# Editing an antibody against a TetR-family regulator

An arginine on a target helix, flanked by acidic side chains from both antibody chains, is the landmark of this site. The target is a TetR-family regulatory protein from Actinomycetes, and the binder is an antibody Fv. Every structure and binding effect here is computed, not measured.

Target: MLLVTATNDLRERRRLATQGEIEAVALELFAERGSERTTVEDIAAAAGVSQRTFFRYFPTKEDAALGVNRSFQEAFTAELARGRNVFEAVEATLAGLRTRDGAVERLLRVRCLLARDDNLNRAAIAFDTQACHSNQKLMGGTLRARVVMETVSVALRASLDDWALRRHDGEDADLLEIFREACRYTNLTETP

Starting antibody: VH: EVQLVQSGAEVKKPGSSVKVSCKASGYTFASSSINWVRQAPGQGLEWMGEIDLGDDEIFYAQKFQGRVTITADKSTSTAYMELSSLRSEDTAVYYCARHGDEGPAGRALAYWGQGTTVTVSS VL: DIQMTQSPSSLSASVGDRVTITCRISENTRFYFAWYQQKPGKAPKLLIYADDKLADGVPSRFSGSGSGTDFTLTISSLQPEDFATYYCQHDGVETLTFGQGTKLEIK

In silico complex, binder last:
């Protein structure tokens, strides 16, 4: 291993840790006082970084809350690339959350926050809409691709909202099972 | 009022080095970053690197990796750029610049120094 | 590696004309673009930040637009003082990239 390679690996790990700390601080402040009453200056100060460092990683303050959305999209498209259909790709992505340290808990935090913060919810919807359109293009842009992606997106959003409400109320709810139930309410089947 | 004041023009021989200073005033120096940008005669703008004073991280353009050293002295609110092993192609105006204060303006270089002409000739 | 192409490299236009300068990148970006004006012997001056926001003191005849991979600076009615070179700029996580420049000559 070259010394230059080892130095680059350490720098990359430091950047990921910094990005993660900023995200965590942002979620804490948003939960405490709401996104409208939280500034980039507040987040940067609490994270121990400059505002320049914040904007290096996040174009807006709301973007700092959407790390789970970006991670979901990345995992989903990887499952599509493996040849899974849309429903299988969502299921595999949701199942994968259980194998990652703290991923389910972070998702729950964000979903609960979106339920009570209109500004963050609007940013999340904008992200998810663009992701849906990108996924439609990846699937060839056909009418079928558009209908399937829109239907699955609705089922997934409803499942996430229902799951978050149940978990907030203290229920031991399984997100994957809720998603499977939501899919049964659609008129679309990918499995013979 | 944000100001960036650079050191004076320099004439250098090939193979030597140059160190240009950029003294900042009118803001909290440690709360932002300083970028270095050069422009050869008749050419476009070329980013050389950035020192982020908030997290002490330094970034260099790949073209200059190994020849450029960017530093800062927080006690005097001054950033420095040192370019070594000078060639005639390094003849240029060297600028320091700072990102804007808040929000999306923090993605753009809102404040510029006056420029420092470095001439490399025998 | 973001590849960035600014066009045209130069152009001539008359006072009062509408001028459009385009900057294209090789990949979609989550981050914003900026535009700069530079007059001979002077430091660049920020015109547009965040794709479409005017910097303080910039006349309203300047506007920015675009998204994804294509970004545009428009001068709606050229004035004699707009005679300059214009640069687009993208600020990535660890790098900052300028376009090649567009020299605007008024004739």
């Amino acid at each position: 291993m070259l010394l230059v390679t080892a130095t680059n690996d350490l720098r990359e790990r430091r950047r990921l840790a910094t990005q993660g700390e900023i995200e965590a601080v942002a979620l804490e402040l948003f939960a405490e006082r709401g996104s409208e009453r939280t500034t980039v200056e507040d987040i940067a100060a609490a994270a121990g970084v400059s505002q320049r460092t914040f904007f290096r990683y996040f174009p807006t303050k709301e973007d700092a809350a959407l790390g789970v959305n970006r991670s979901f999209q990345e995992a989903f498209t990887a499952e599509l690339a493996r040849g899974r259909n849309v429903f299988e790709a969502v299921e595999a992505t949701l199942a994968g959350l259980r194998t990652r340290d703290g991923a389910v808990e972070r998702l729950l935090r964000v979903r609960c926050l979106l339920a009570r913060d209109d500004n963050l919810n609007r940013a999340a919807i904008a992200f998810d809409t663009q992701a849906c359109h990108s996924n439609q293009k990846l699937m060839g842009g056909t009418l079928r691709a558009r209908v399937v992606m829109e239907t699955v997106s609705v089922a997934l959003r409803a499942s996430l909202d229902d799951w978050a409400l149940r978990r907030h109320d203290g229920e031991d709810a399984d997100l994957l099972e809720i998603f499977r139930e939501a899919c049964r309410y659609t008129n679309l089947t990918e499995t013979p | 009022e944000v100001q960036l004041v650079q050191s004076g023009a320099e004439v250098k021989k090939p193979g030597s080095s140059v160190k240009v200073s950029c003294k900042a005033s009118g803001y909290t120096f440690a709360s932002s970053s300083i970028n270095w940008v050069r422009q050869a005669p008749g050419q476009g703008l070329e980013w050389m690197g950035e020192i982020d004073l908030g997290d002490d991280e330094i970034f260099y353009a790949q073209k200059f990796q190994g020849r450029v050293t960017i530093t800062a002295d927080k006690s005097t609110s001054t950033a420095y750029m040192e370019l070594s092993s000078l060639r005639s192609e390094d003849t240029a105006v060297y600028y320091c610049a700072r990102h804007g204060d808040e929000g999306p303006a923090g993605r753009a270089l809102a404040y510029w120094g006056q420029g420092t002409t470095v001439t490399v000739s025998s | 590696d973001i590849q960035m192409t600014q066009s045209p490299s130069s152009l001539s236009a008359s006072v009062g004309d509408r001028v459009t300068i385009t900057c294209r990148i090789s990949e979609n970006t989550r981050f914003y673009f900026a535009w700069y004006q530079q007059k001979p012997g002077k430091a660049p001056k920020l015109l547009i930040y965040a794709d479409d926001k005017l910097a303080d003191g910039v006349p309203s005849r300047f506007s920015g637009s675009g998204s994804g991979t294509d970004f545009t600076l428009t001068i709606s009615s050229l004035q004699p003082e707009d005679f300059a070179t214009y640069y687009c700029q993208h600020d990535g996580v660890e790098t900052l990239t300028f376009g090649q420049g567009t020299k605007l000559e008024i004739k």

Numbering runs sequentially along each chain. That arginine is target R52, and the site also includes target R11, R15 and R56 and a largely nonpolar patch of F55, Y57 and P59.

## Trial 1: light-chain D91->F and E94->D

Does this variant show enhanced predicted affinity over the starting design?

Result: No, diminished. These CDR-L3 acids originally form salt bridges, D91 with target R52 and E94 with target R15. Losing one charge and shortening the other side chain may weaken those links, but the variant cannot be placed reliably.

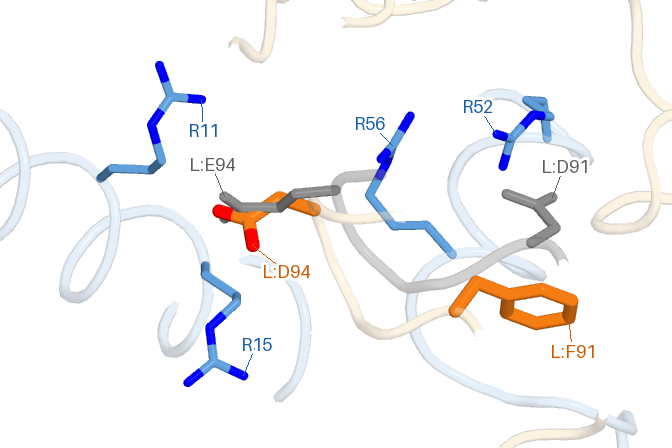
Light-chain D91->F and E94->D near target R15 and R52, with old side chains gray, new ones orange and target residues blue. Only one of the repeated predictions is pictured each time, with dashes for its possible hydrogen bonds; some don't hold up in repeat predictions, and the text doesn't count them.

## Trial 2: heavy-chain G54->Q and H99->D

True or false: these edits strengthen predicted binding.

Result: True, it improves, and both carry forward. In CDR-H3, D99 replaces histidine's hydrogen bond and packing against target R52 with a salt bridge. In CDR-H2, Q54 rests against target S50 and R52, where glycine only grazed S50. Charge pairing and fuller packing plausibly help, though the pose also shifts and heavy-chain E50 loses its bridge to R52.

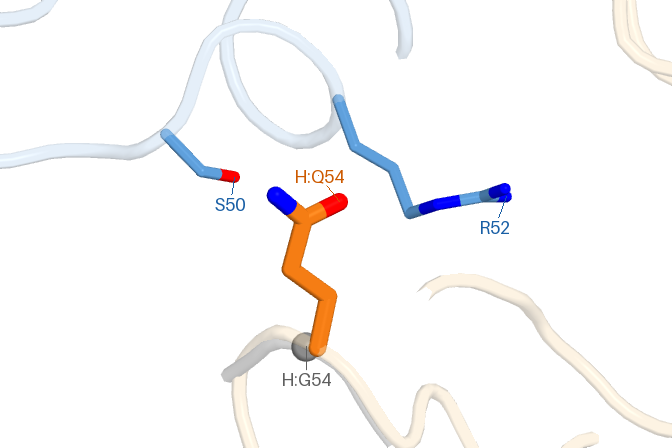
Heavy-chain G54->Q near target S50 and R52, with the old binder laid onto the new pose.

## Trial 3: heavy-chain G103->D and light-chain F31->M

Put plainly, does this pair help or harm predicted binding?

Result: It helps, and both edits join the current lead. Yet D103 in CDR-H3 makes no lasting contact, and M31 in CDR-L1 only brushes target Y57 and P59, which phenylalanine pressed against. The benefit may be indirect: heavy-chain E50 regains its bridge to target R52, and heavy-chain A105 settles on target F55.

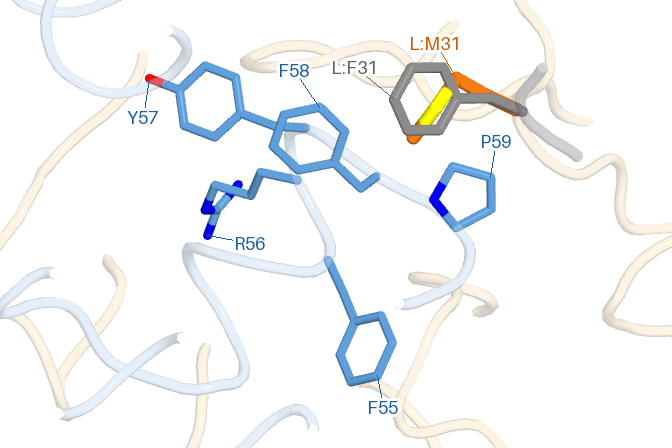
Light-chain F31->M beside target F55, Y57 and P59.

## Trial 4: light-chain M31->Y and Y32->I

Is this variant predicted to bind more tightly than the current lead?

Result: No, far less tightly. In the lead's CDR-L1, M31 skims the nonpolar patch and Y32 lies against target P59. Aromatic rings stack well on proline, so isoleucine may fit poorly, but no dependable pose emerges to show it.

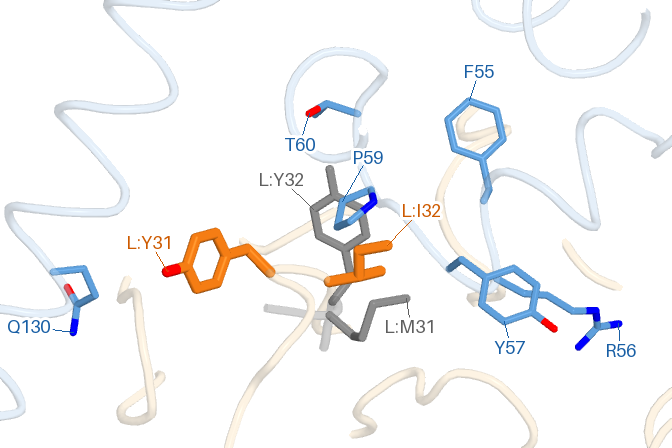
Light-chain M31->Y and Y32->I near target Y57 and P59.

## Trial 5: heavy-chain F59->M and light-chain E94->D

True or false: these edits strengthen modelled binding.

Result: False; it gets much weaker. M59 in CDR-H2 still touches target R56, and the shorter D94 bridges to target R15, but both lose their predecessors' contact with target R11. Heavy-chain E50 and D52 also lose salt bridges. Reaching R11 may require the ring and the longer acid.

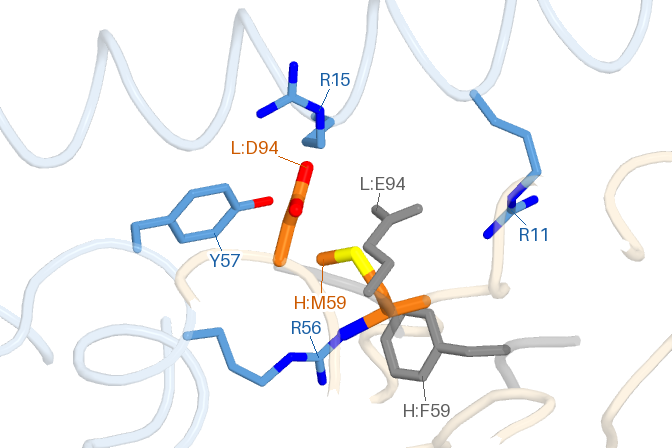
Light-chain E94->D and heavy-chain F59->M near target R11, R15 and R56.

## Trial 6: heavy-chain E50->Q and light-chain R30->I

Do these edits help or harm predicted binding?

Result: They harm it greatly. In the lead, E50 in CDR-H2 bridges target R52 and R56. R30 in CDR-L1 pairs with target D63 and hydrogen-bonds to the target's Y57 backbone, despite lying near positively charged R70. Neither replacement can form a salt bridge, a likely cost, though the variant's placement is uncertain.

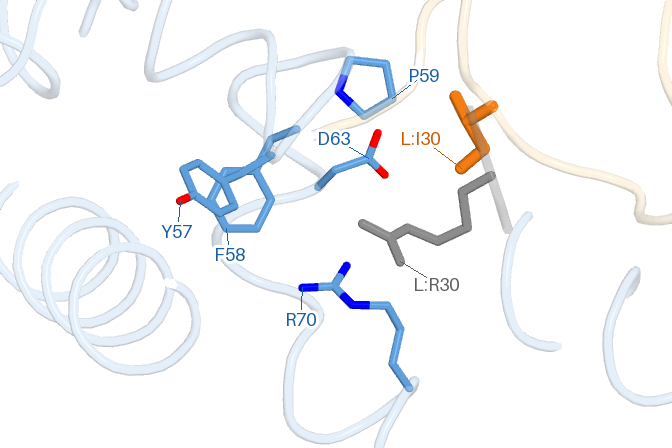
Light-chain R30->I near target Y57, D63 and R70.

## Trial 7: heavy-chain F59->Y and light-chain Y32->I

Does this variant show enhanced predicted affinity?

Result: No, sharply diminished. F59, which rests against target R11 and R56, gains a hydroxyl, while position 32 loses the ring that meets target P59. Both variants containing Y32->I fare badly, casting suspicion on it, but neither isolates it or yields a trustworthy pose.

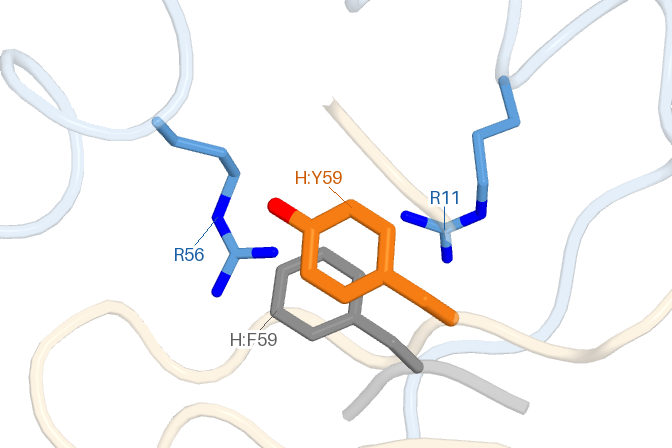
Heavy-chain F59->Y beside target R11 and R56.

## Trial 8: heavy-chain E50->D and light-chain G92->K

True or false: this pair strengthens predicted binding.

Result: False; it weakens greatly. The shorter D50 keeps the bridge to target R56 but misses R52, and heavy-chain D52 loses its own bridge to R56. K92 in CDR-L3 finds no stable partner where glycine grazed R56, and its positive charge probably suits these arginines poorly.

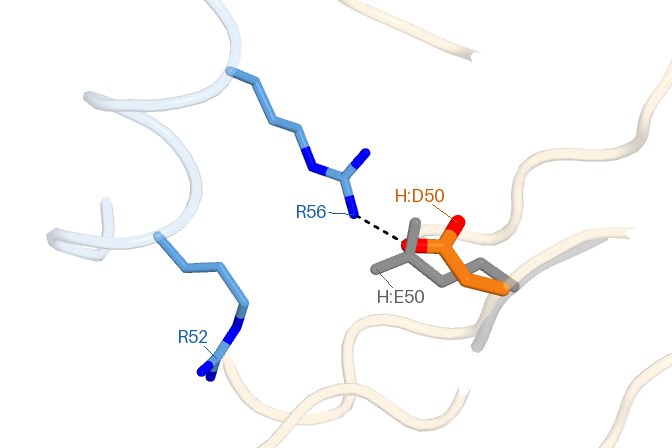
Heavy-chain E50->D with target R52 and R56.

## Trial 9: heavy-chain P104->Y and R107->Q

Is this CDR-H3 pair expected to help or harm binding?

Result: It harms. Q107 removes a positive charge near target R56 and hydrogen-bonds to R52, which looks favorable. However, Y104 gives up proline's packing on target F55, and heavy-chain D52 loses its bridge to R52. Those losses may outweigh the relief from repulsion.

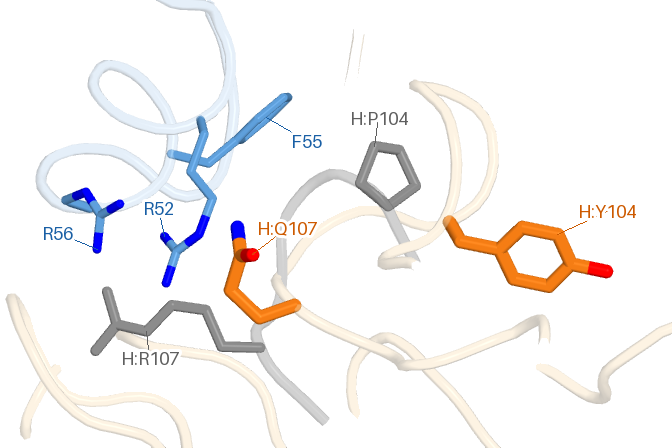
Heavy-chain R107->Q and P104->Y near target R52, F55 and R56.

## Trial 10: heavy-chain E50->Y and light-chain M31->W

Does computed affinity rise above the current lead's?

Result: No, it falls. W31 sits more fully against target R56, Y57 and P59 than methionine does. Y50, though, trades salt bridges with target R52 and R56 for a hydrogen bond to R56. The added packing apparently cannot offset the lost charge pairing.

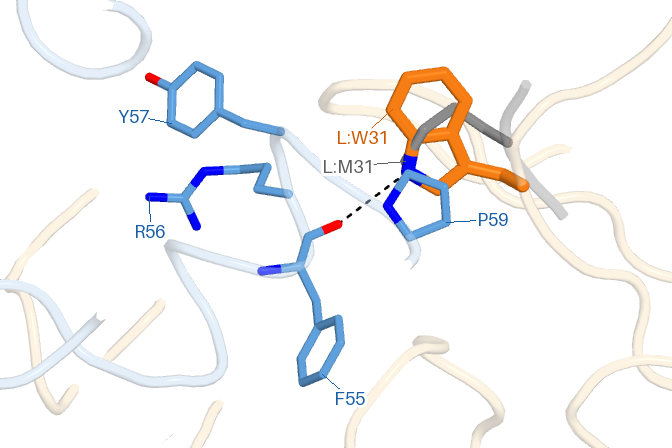
Light-chain M31->W against target R56, Y57 and P59.

## Trial 11: heavy-chain D52->E and F59->I

True or false: these CDR-H2 edits strengthen modelled binding.

Result: False; it drops steeply. D52 bridges target R52 and R56, whereas the longer E52 merely leans on R52. I59 keeps contact with target R56 but loses R11. Keeping the charge seems insufficient when the geometry changes.

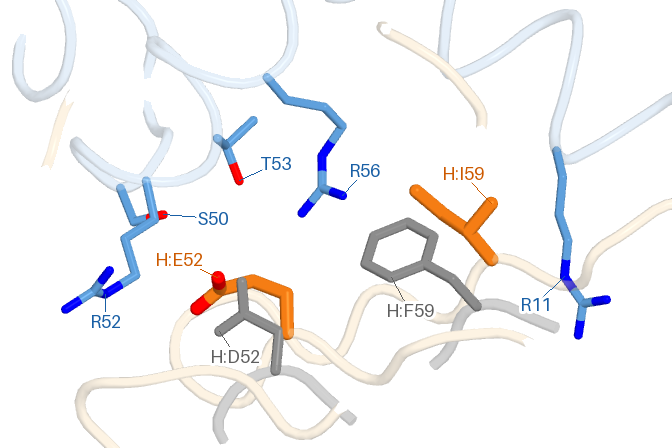
Heavy-chain D52->E and F59->I near target R11, R52 and R56.

## Trial 12: heavy-chain Q54->G and light-chain M31->F

Does restoring these starting residues help or harm predicted binding?

Result: It harms. G54 loses glutamine's contact with target S50, while F31 again presses on target Y57 and P59. The lost contact may be responsible, or a ring at 31 may suit the interface less well than flexible methionine.

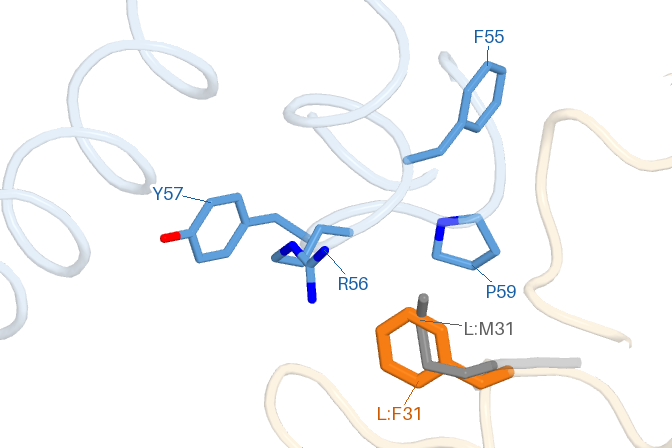
Light-chain M31->F beside target Y57 and P59.

## Trial 13: heavy-chain D52->Q and D55->P

Does this variant show enhanced predicted affinity?

Result: No, greatly diminished. In the lead's CDR-H2, D52 pairs with target R52 and R56, and D55 hydrogen-bonds to target S50 and T53. Glutamine lacks the charge and proline cannot make those side-chain hydrogen bonds, which may explain why no convincing complex appears.

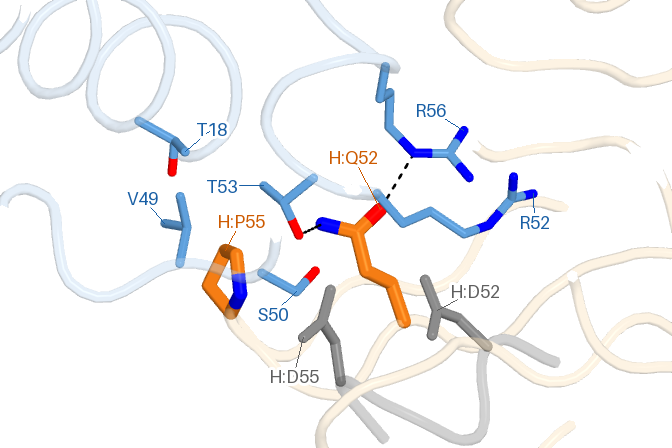
Heavy-chain D52->Q and D55->P near target S50, R52, T53 and R56.

## Trial 14: heavy-chain Q54->G and A105->I

True or false: this pair strengthens computed binding.

Result: False; it becomes far weaker. Glycine removes the side chain that meets target S50, and branched isoleucine may crowd target F55, where A105 in CDR-H3 fits. The variant's position is too uncertain to confirm either idea.

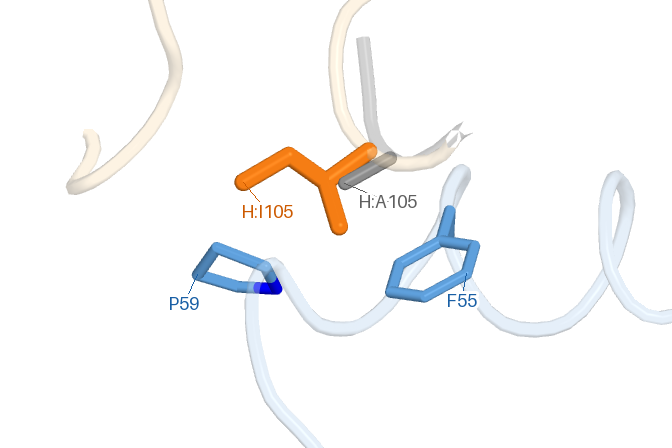
Heavy-chain A105->I near target F55 and P59.

## Trial 15: heavy-chain S32->G and light-chain R30->P

Plainly, do these edits help or harm predicted binding?

Result: They harm it severely. S32 in CDR-H1 only grazes target R52, so the likelier cost is losing R30's links to target D63 and Y57. Both edits could also alter loop shape, and the modelled arrangement is unreliable.

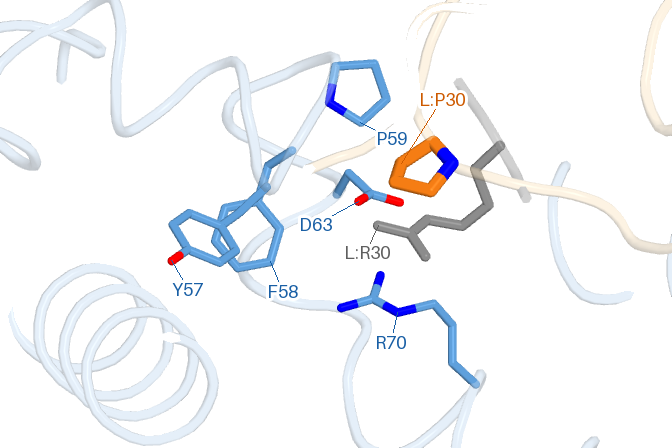
Light-chain R30->P near target Y57, D63 and R70, with the variant laid onto the earlier design's pose.

## Trial 16: heavy-chain S33->P and light-chain E94->V

Is this variant predicted to bind better than the current lead?

Result: No, far worse. S33 in CDR-H1 hydrogen-bonds to target R52, and E94 bridges to target R11 while resting on R15. Nonpolar replacements presumably forfeit those polar links, though no credible pose is available.

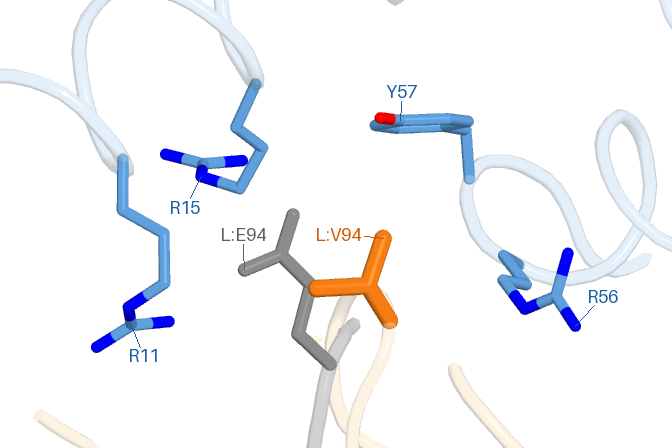
Light-chain E94->V near target R11 and R15.

## Trial 17: heavy-chain G106->A and light-chain D91->F

True or false: these edits strengthen predicted binding.

Result: True, it improves, and both are kept. Position 106 in CDR-H3 has no lasting target contact before or after. D91 no longer bridges to target R52 as it did in trial 1, so replacing it may now cost little; F91 just brushes target F55. Nearby, light-chain V93 gains packing and a backbone hydrogen bond with target R56, and E94 gains a bridge to target R15, suggesting an indirect benefit.

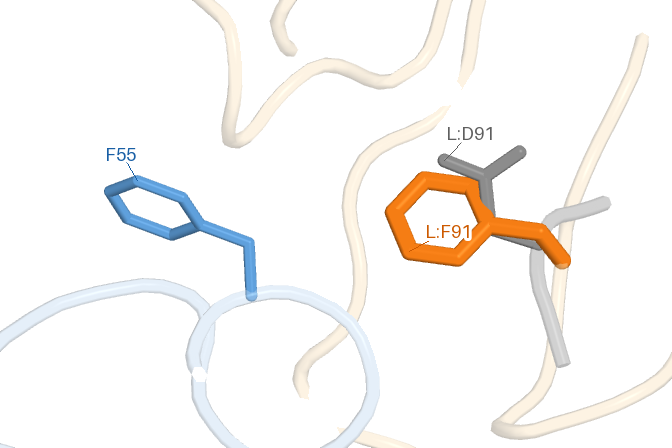
Light-chain D91->F beside target F55.

## The resulting design

The best design carries heavy-chain G54->Q, H99->D, G103->D and G106->A, with light-chain F31->M and D91->F. Its predicted binding is far better than the start's, with moderate confidence in the interface.

Final antibody: VH: EVQLVQSGAEVKKPGSSVKVSCKASGYTFASSSINWVRQAPGQGLEWMGEIDLQDDEIFYAQKFQGRVTITADKSTSTAYMELSSLRSEDTAVYYCARDGDEDPAARALAYWGQGTTVTVSS VL: DIQMTQSPSSLSASVGDRVTITCRISENTRMYFAWYQQKPGKAPKLLIYADDKLADGVPSRFSGSGSGTDFTLTISSLQPEDFATYYCQHFGVETLTFGQGTKLEIK

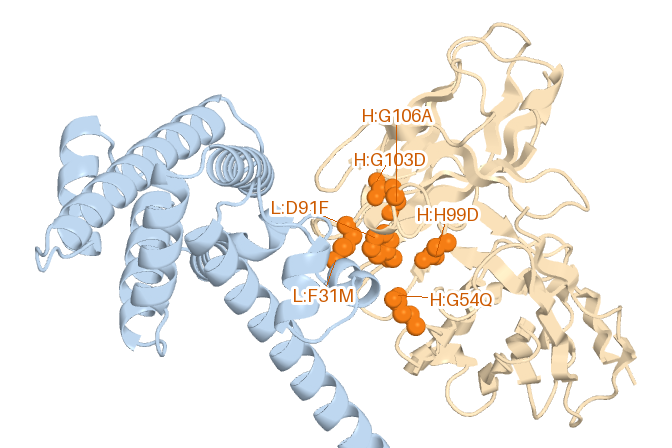
The final complex, with the target pale blue, the binder pale orange and side chains that differ from the start as orange spheres.

## What does this target want from a binder?

The predictions favor acids of the appropriate length facing the target's arginines: heavy-chain D52 and D99 at R52, heavy-chain E50 and D52 at R56, and light-chain E94 at R11 and R15. Light-chain R30 supplies the opposite charge for target D63. Heavy-chain S33 hydrogen-bonds to target R52, while heavy-chain Q54 and D55 offer polar side chains around target S50 and T53.

For packing, they favor compact heavy-chain P104 and A105 on target F55, aromatic heavy-chain F59 and light-chain V93 on target R56, flexible light-chain M31 on target Y57, and light-chain Y32's ring on target P59.

They argue against neutralizing or resizing the engaged acids, replacing light-chain R30, enlarging heavy-chain 104 or 105, or adding positive charge near target R56. Because every trial changes two residues, these preferences remain inferences.